Designing a minibinder against NHP2-like protein 1

A leucine on one of the target's helices sits at the heart of this site on NHP2-like protein 1, a small RNA-binding protein. Around it lie more nonpolar side chains, several acidic ones, and loops from both ends of the chain.

The target sequence is: MTEADVNLKAYPLADAHLTKKLLDLVQQSCNYKQLRKGANEATKTLNRGISEFIVMAADAEPLEIILHLPLLCEDKNVPYVFVRSKQALGRACGVSRPVIACSVTIKEGSQLKQQIQSIQQSIERLLV

The starting binder, 63 residues long, is: QPLDPVDQHLYDFFGEAGRDDPEARAAHERMSAKVENGEPSTAADMRDYMLAYRRIRRRRAAQ

This is the structural model for those sequences.
């Protein structure tokens, strides 16, 4: 998928460098049991106030099935970002199927705290 | 005629916020005009509305 093929509603879209950091952190979050996979699970974490940030896939078809997530993230002041590939996101989540959305969750004493904060700052710079 | 739930949420938000926010009023008027003309929201419209939504919510949170 090229930039010309990306649905414009998939805003903001991470560039290649941020995507690598995001997918690495998603994988680590899965390893530390700080990851919920799927659009329904992501919604639940947002409503419960336990989400650090949300990652979505720009090639979800139809994209409309996850477009409520950006609105909910804005309402809850949770950073959110799209990556290009649901296949890549699925691999980062440790599953053999595509994943169109996931939530990195809050955990007290997390070993990932600094990495999560760094990613949150990077996402916020995309949305200015 | 009926907006999908995401568009309806934005429409309602911009209508309410437009009482005291000119950007929200402009977005609400733009959405209203498209509904009146039977025109669907485009991907570019949705990007613009989401950026407006963010800006307006952040202005309101800073007050």
């Amino acid at each position: 998928m090229t930039e010309a093929d990306v649905n414009l509603k998939a805003y903001p879209l991470a560039d290649a460098h941020l995507t690598k950091k995001l997918l690495d952190l998603v994988q680590q979050s899965c390893n530390y049991k700080q990851l919920r996979k799927g659009a329904n699970e992501a919604t639940k974490t947002l409503n419960r106030g336990i989400s650090e940030f949300i990652v979505m896939a720009a090639d979800a078809e139809p994209l409309e099935i996850i477009l409520h997530l950006p609105l909910l993230c804005e309402d809850k002041n949770v950073p959110y970002v799209f990556v290009r590939s649901k296949q890549a996101l699925g691999r980062a989540c440790g599953v053999s199927r595509p994943v169109i959305a996931c939530s990195v969750t809050i955990k007290e004493g997390s070993q990932l705290k600094q990495q999560i904060q760094s990613i949150q700052q990077s996402i916020e710079r995309l949305l200015v | 005629q009926p907006l999908d739930p995401v568009d309806q949420h934005l429409y309602d938000f911009f209508g309410e916020a437009g009482r005291d926010d000119p950007e929200a009023r402009a977005a609400h008027e733009r959405m209203s005009a498209k509904v009146e003309n039977g025109e669907p929201s485009t991907a570019a419209d949705m990007r613009d509305y989401m950026l407006a939504y963010r800006r307006i919510r952040r202005r309101r949170a800073a007050q």

All structures and outcomes here are computed predictions, untested by experiment.

The binder's first and third helices meet over that leucine, target Leu71, and the third also reaches target Glu74 and Asp75. Each variant is made from, and compared with, the parent sequence, meaning the best design so far. Substitutions are always in the binder.

Does Val6Leu make the binder less effective at binding the target?

Result: No, it is predicted to be more effective. Like valine, leucine at this first-helix position rests against target Leu67 and Leu71, and its longer reach may fill that nonpolar patch better. Elsewhere, binder Arg47 gains a hydrogen bond to the backbone of target Val128, while binder Met50 loses contact with target Pro70 and Leu71. Leu6 is carried forward.

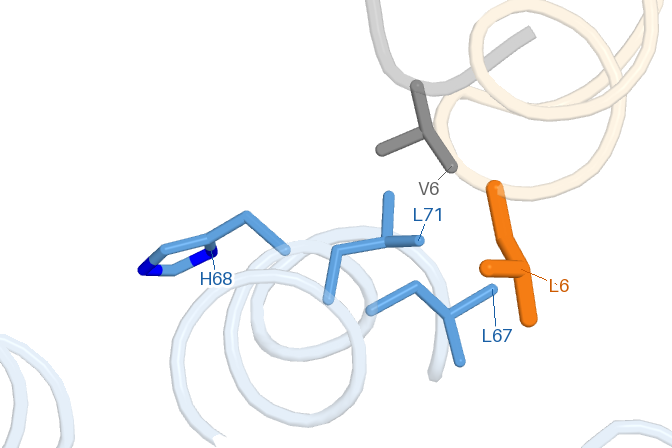
Val6Leu beside target Leu67, His68 and Leu71, with the old side chain in gray, the new one in orange and target residues in blue. Dashes in these pictures mark polar contacts in a single prediction; a bond that most other predictions lack is treated as absent in the text.

With Leu6Gly and Arg57Phe, does the variant bind worse than the parent sequence?

Result: Yes, it is predicted to bind far worse, and no reliable bound arrangement emerges. Glycine removes the side chain covering target Leu67 and Leu71. Phenylalanine, in the third helix, cannot reproduce arginine's salt bridge to target Asp75 or its hydrogen bonds to target Asn77 and the Glu74 backbone. Either loss could be responsible, and neither substitution is kept.

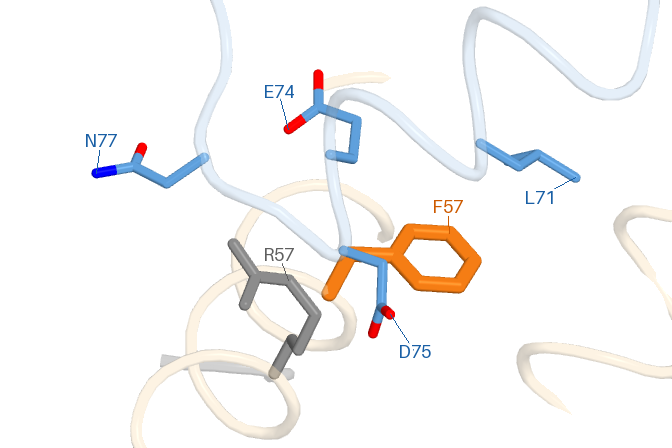
Arg57Phe with target Leu71, Glu74, Asp75 and Asn77.

Do Pro5Val and His9Gln together weaken the interaction?

Result: No, the predicted interaction tightens greatly. In the first helix, Val5 keeps proline's contact with target Glu64 and adds target Leu67, while Gln9 lies against target Leu71 as histidine did. Binder Met50 also returns to that leucine, although binder Arg47 and Arg57 lose hydrogen bonds to the target backbone. Wider nonpolar coverage may explain the gain, but the credit cannot be divided. Both substitutions join the parent sequence.

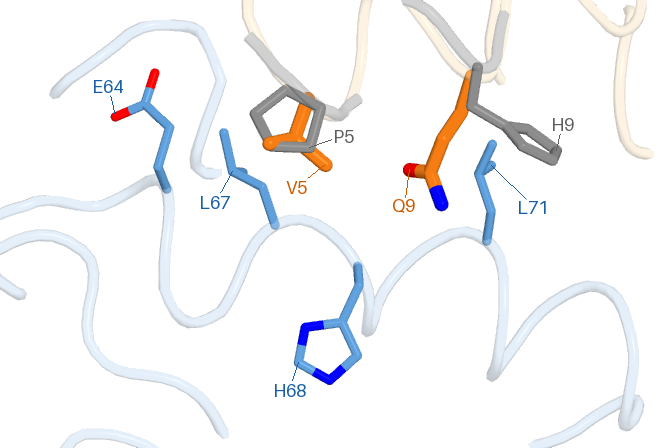
Pro5Val and His9Gln with target Glu64, Leu67, His68 and Leu71.

Does Leu10Glu render the binder less effective?

Result: Yes, far less effective in the prediction, which finds no dependable placement for it. Binder Leu10 sits against target Leu71, and pressing a carboxylate onto that greasy surface probably costs both packing and favorable contact with water. Leucine stays.

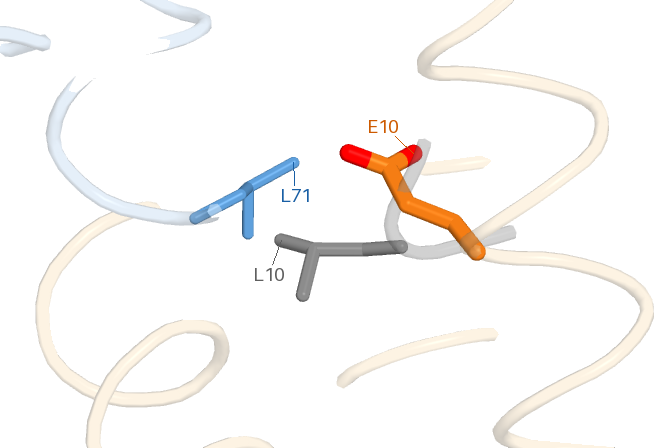
Leu10Glu next to target Leu71.

Is binding worse after Leu51Tyr and Arg54Tyr?

Result: Yes, predicted binding is much worse, and the complex cannot be modelled with confidence. In the parent's third helix, Leu51 touches target Leu127 and Val128, and Arg54 forms salt bridges with target Glu74 and Glu124. The tyrosines remove that charge pairing and may also crowd the target's tail. The pair is discarded.

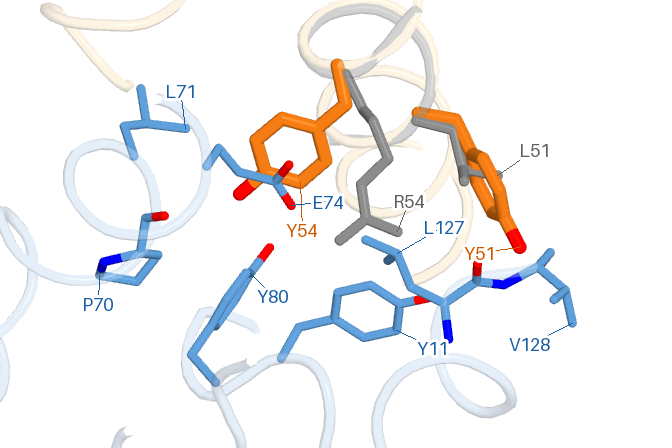
Arg54Tyr and Leu51Tyr, laid onto the earlier design's pose, near target Tyr11, Glu74, Leu127 and Val128.

Does Val5Arg loosen the binder's hold on the target?

Result: Yes, the modelled interaction weakens. Arginine retains valine's contacts with target Glu64 and Leu67 and adds packing and a hydrogen bond with target His68, so the contacts do not explain the decline. Perhaps immobilizing a long, charged side chain costs more than it returns. Val5 remains.

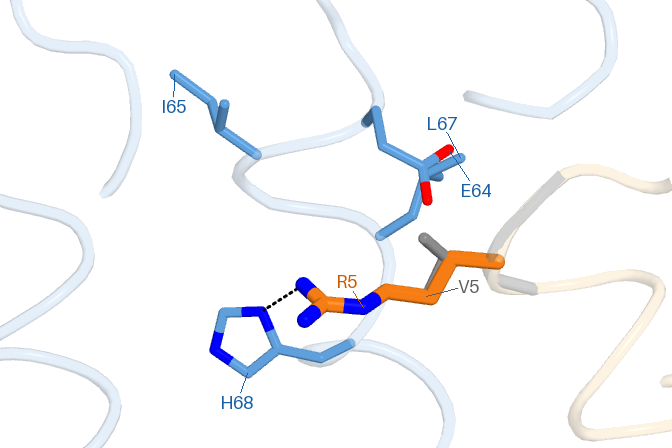
Val5Arg with target Glu64, Ile65, Leu67 and His68.

Does Tyr53Phe make the binder less effective?

Result: Yes, it is predicted to be far less effective. The ring, on the third helix, still lies against target Leu71 and Glu74, but without the hydroxyl its hydrogen bond to target Asp75 disappears. Because only the hydroxyl is removed, this strongly suggests that the bond matters. The parent sequence keeps tyrosine.

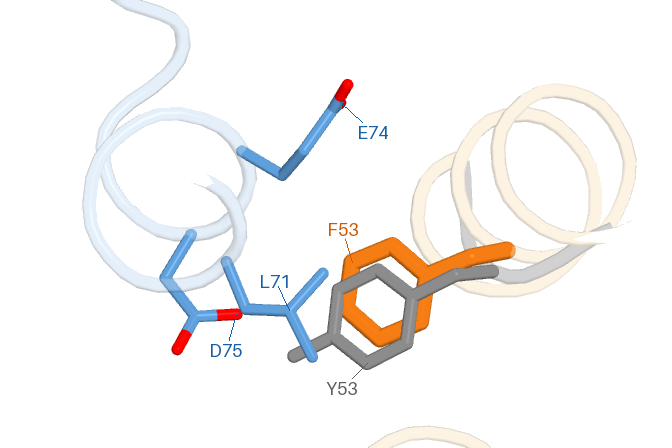
Tyr53Phe with target Leu71, Glu74 and Asp75.

Does a variant carrying Gln9Leu and Arg47Ile bind worse than the parent sequence?

Result: Yes, far worse by prediction. Binder Leu9 still touches target Leu71, and Ile47 in the third helix still touches target Tyr11. Nearby, however, binder Met50 loses target Tyr11 and binder Leu51 loses target Leu127, which suggests that the third helix sits less snugly. Neither substitution is retained.

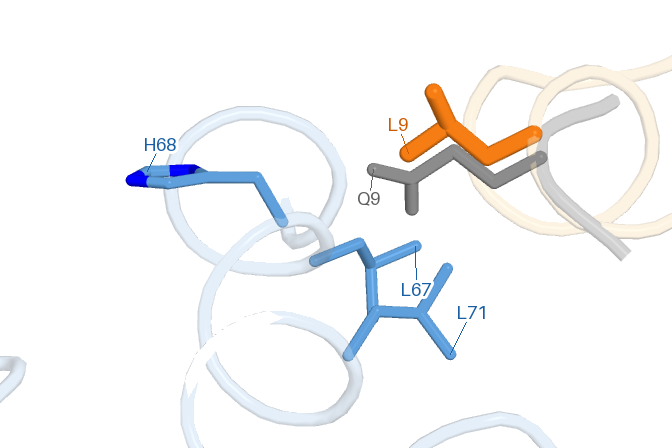
Gln9Leu with target Leu67, His68 and Leu71.

Does Val35Ile weaken the interaction?

Result: No, the interaction is predicted to tighten. This position lies in the binder's second helix and has no consistent target contact with either side chain, so the interface offers no explanation. The slightly larger isoleucine might steady the binder's own fold. Ile35 enters the parent sequence.

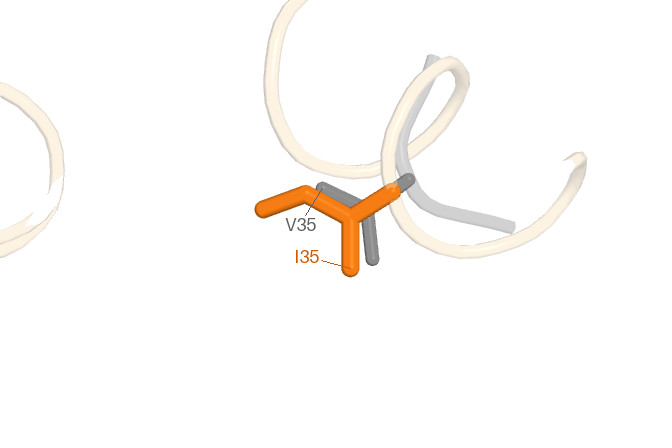
Val35Ile, with no target residue close enough to be drawn.

Is the binder less effective with Arg47Gly?

Result: No; it is predicted to be about equally effective. Arginine leans on target Tyr11, whereas glycine hardly reaches it, so that contact apparently contributes little on balance. With nothing gained, Arg47 stays.

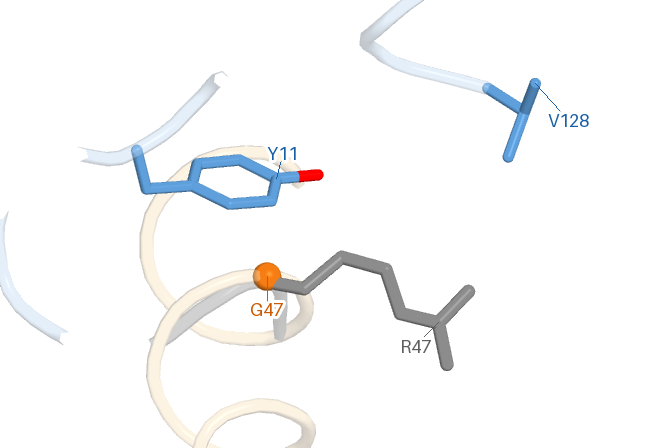
Arg47Gly with target Tyr11 and Val128.

Do Ser41Thr and Arg54Gln leave a worse binder than the parent sequence?

Result: Yes, a much worse one in the model. In a binder loop, Ser41 only grazes target Leu8, while threonine makes contact with target Lys9. Gln54 hydrogen-bonds to target Glu74 but gives up arginine's salt bridges to target Glu74 and Glu124 and its packing on target Glu74 and Leu127. Lost charge pairing is the likelier cause, though it is not tested alone. Both are dropped.

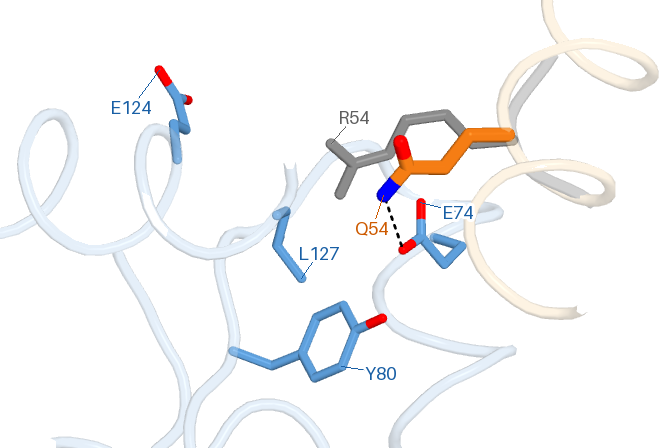
Arg54Gln with target Glu74, Tyr80, Glu124 and Leu127.

Is the interaction weakened by Arg47Tyr together with Arg57Gln?

Result: Yes, the computed interaction is far weaker. Binder Tyr47 keeps the contact with target Tyr11, while Gln57 trades a salt bridge to target Asp75 for a hydrogen bond. Binder Leu51 and Arg54 also lose packing on target Leu127 and Glu74, respectively. The missing charge, the bulky ring or both may be at fault. The parent sequence is unchanged.

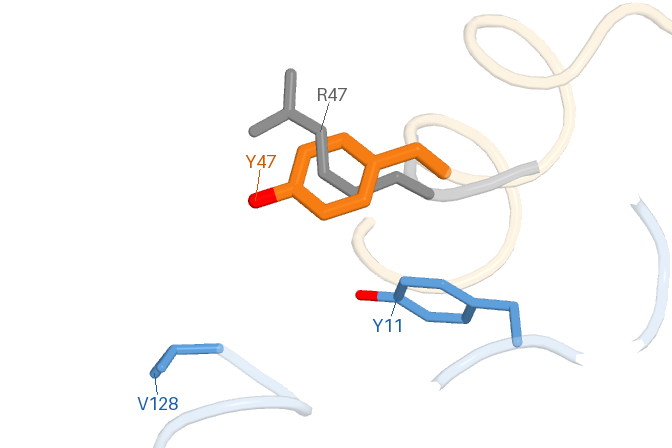
Arg47Tyr with target Tyr11 and Val128.

Does Gln9Leu on its own make the binder less effective?

Result: Yes, it is predicted to be less effective. Leucine touches target Leu71 as glutamine does, yet binder Arg57 loses its salt bridge to target Asp75, possibly through a small shift of the binder. The decline is smaller than when Arg47Ile accompanies it, suggesting that isoleucine adds a cost of its own. Gln9 is retained.

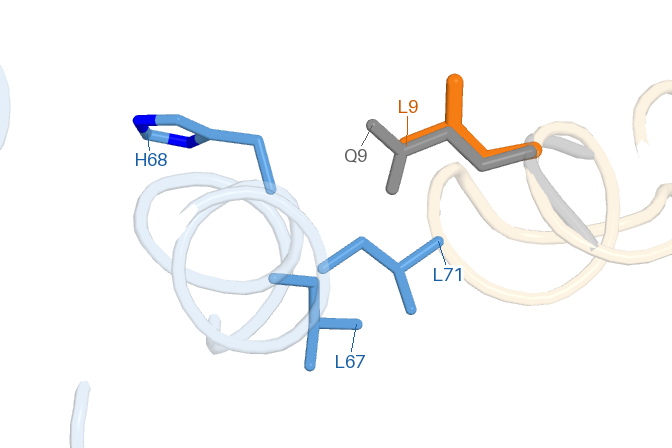
Gln9Leu with target Leu67, His68 and Leu71.

After Leu6Met, is binding worse than with the parent sequence?

Result: Yes, predicted binding is worse. Methionine keeps target Leu67 and reaches target Lys9 and Pro70, but leaves target Leu71. Covering that central leucine seems to be worth more than the new contacts, although valine covers it too and still trails leucine, so fit probably counts as well. Leu6 stays.

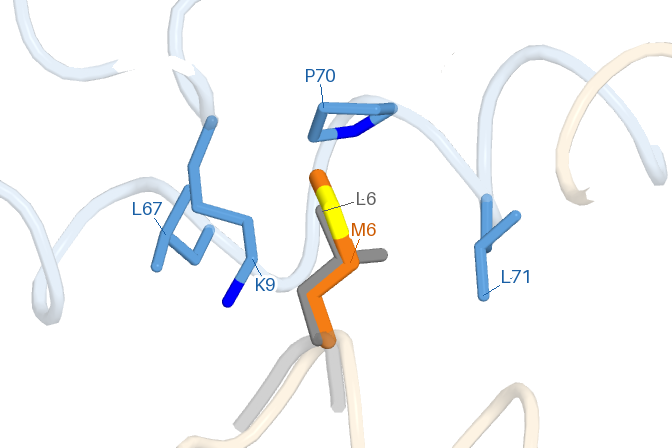
Leu6Met with target Lys9, Leu67, Pro70 and Leu71.

Do Ala43Val and Arg47Tyr weaken the interaction?

Result: Yes, the predicted weakening is large. On the third helix, Val43 rests on target Leu8, which alanine only brushes, and Tyr47 adds target Val128 to the existing Tyr11 contact. These added contacts do not account for the loss. Both variants containing Tyr47 fare badly, which hints at crowding, but each carries another substitution. This pair is not kept.

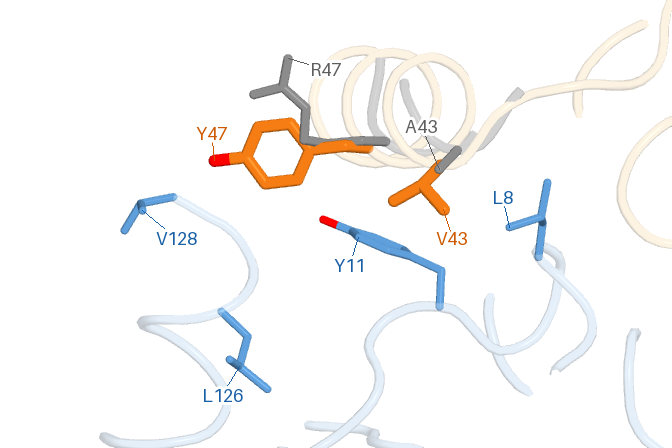
Arg47Tyr and Ala43Val with target Leu8, Tyr11, Leu126 and Val128.

Do Gln9Val and Leu51Ile render the binder less effective?

Result: Yes, far less effective according to the prediction. Binder Val9 still meets target Leu71, while Ile51 holds target Val128 but loses Leu127. Binder Asp4 also parts from target Leu67, and binder Val5 loses its packing and backbone hydrogen bond with target Glu64. Both new side chains branch close to the backbone, which may fit these helical positions poorly. Neither is adopted.

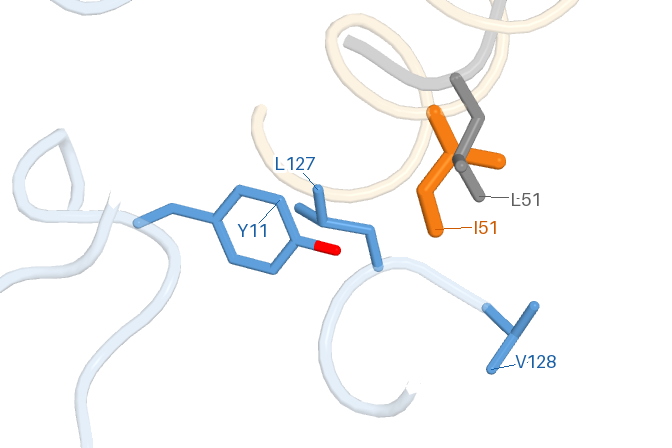
Leu51Ile with target Tyr11, Leu127 and Val128.

The best design overall combines Pro5Val, Val6Leu, His9Gln and Val35Ile. It is predicted to bind far better than the starting binder, with a confidently modelled interface.

Its sequence is: QPLDVLDQQLYDFFGEAGRDDPEARAAHERMSAKIENGEPSTAADMRDYMLAYRRIRRRRAAQ

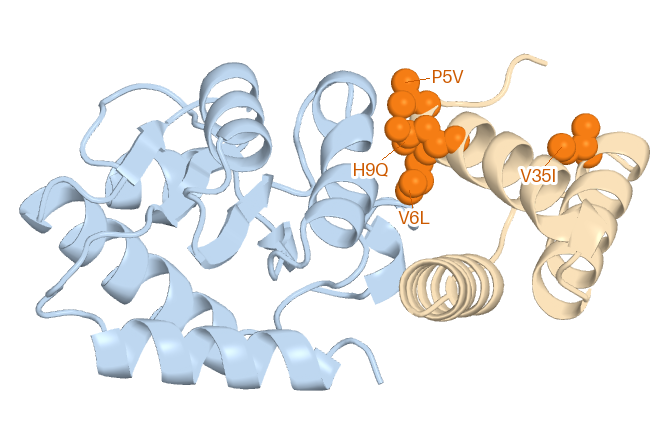
The whole final complex, with the target pale blue, the binder pale orange and side chains that differ from the start shown as orange spheres.

The predictions favor a binder that covers target Leu67 and Leu71 with well-fitted nonpolar side chains: valine at binder position 5 and leucine at 6 and 10, with Met50 alongside. Position 9 does better with glutamine than leucine, despite its nonpolar neighbor. On the acidic side, they favor Tyr53, whose hydroxyl bonds to target Asp75. They also appear to favor Arg54 paired with target Glu74 and Glu124, Arg57 paired with target Asp75, and Leu51 against the target's tail, though these three are changed only in combinations. Away from the interface, isoleucine is preferred to valine at binder position 35.

The predictions argue against arginine at binder position 5, methionine at 6, glutamate at 10 and phenylalanine at 53. Position 47 can shed its side chain at little apparent cost, but isoleucine or tyrosine there looks risky. On this target, extra contacts at the rim are no assurance of better predicted binding, and the favored designs keep both the nonpolar center and the bonds to its acidic neighbors intact.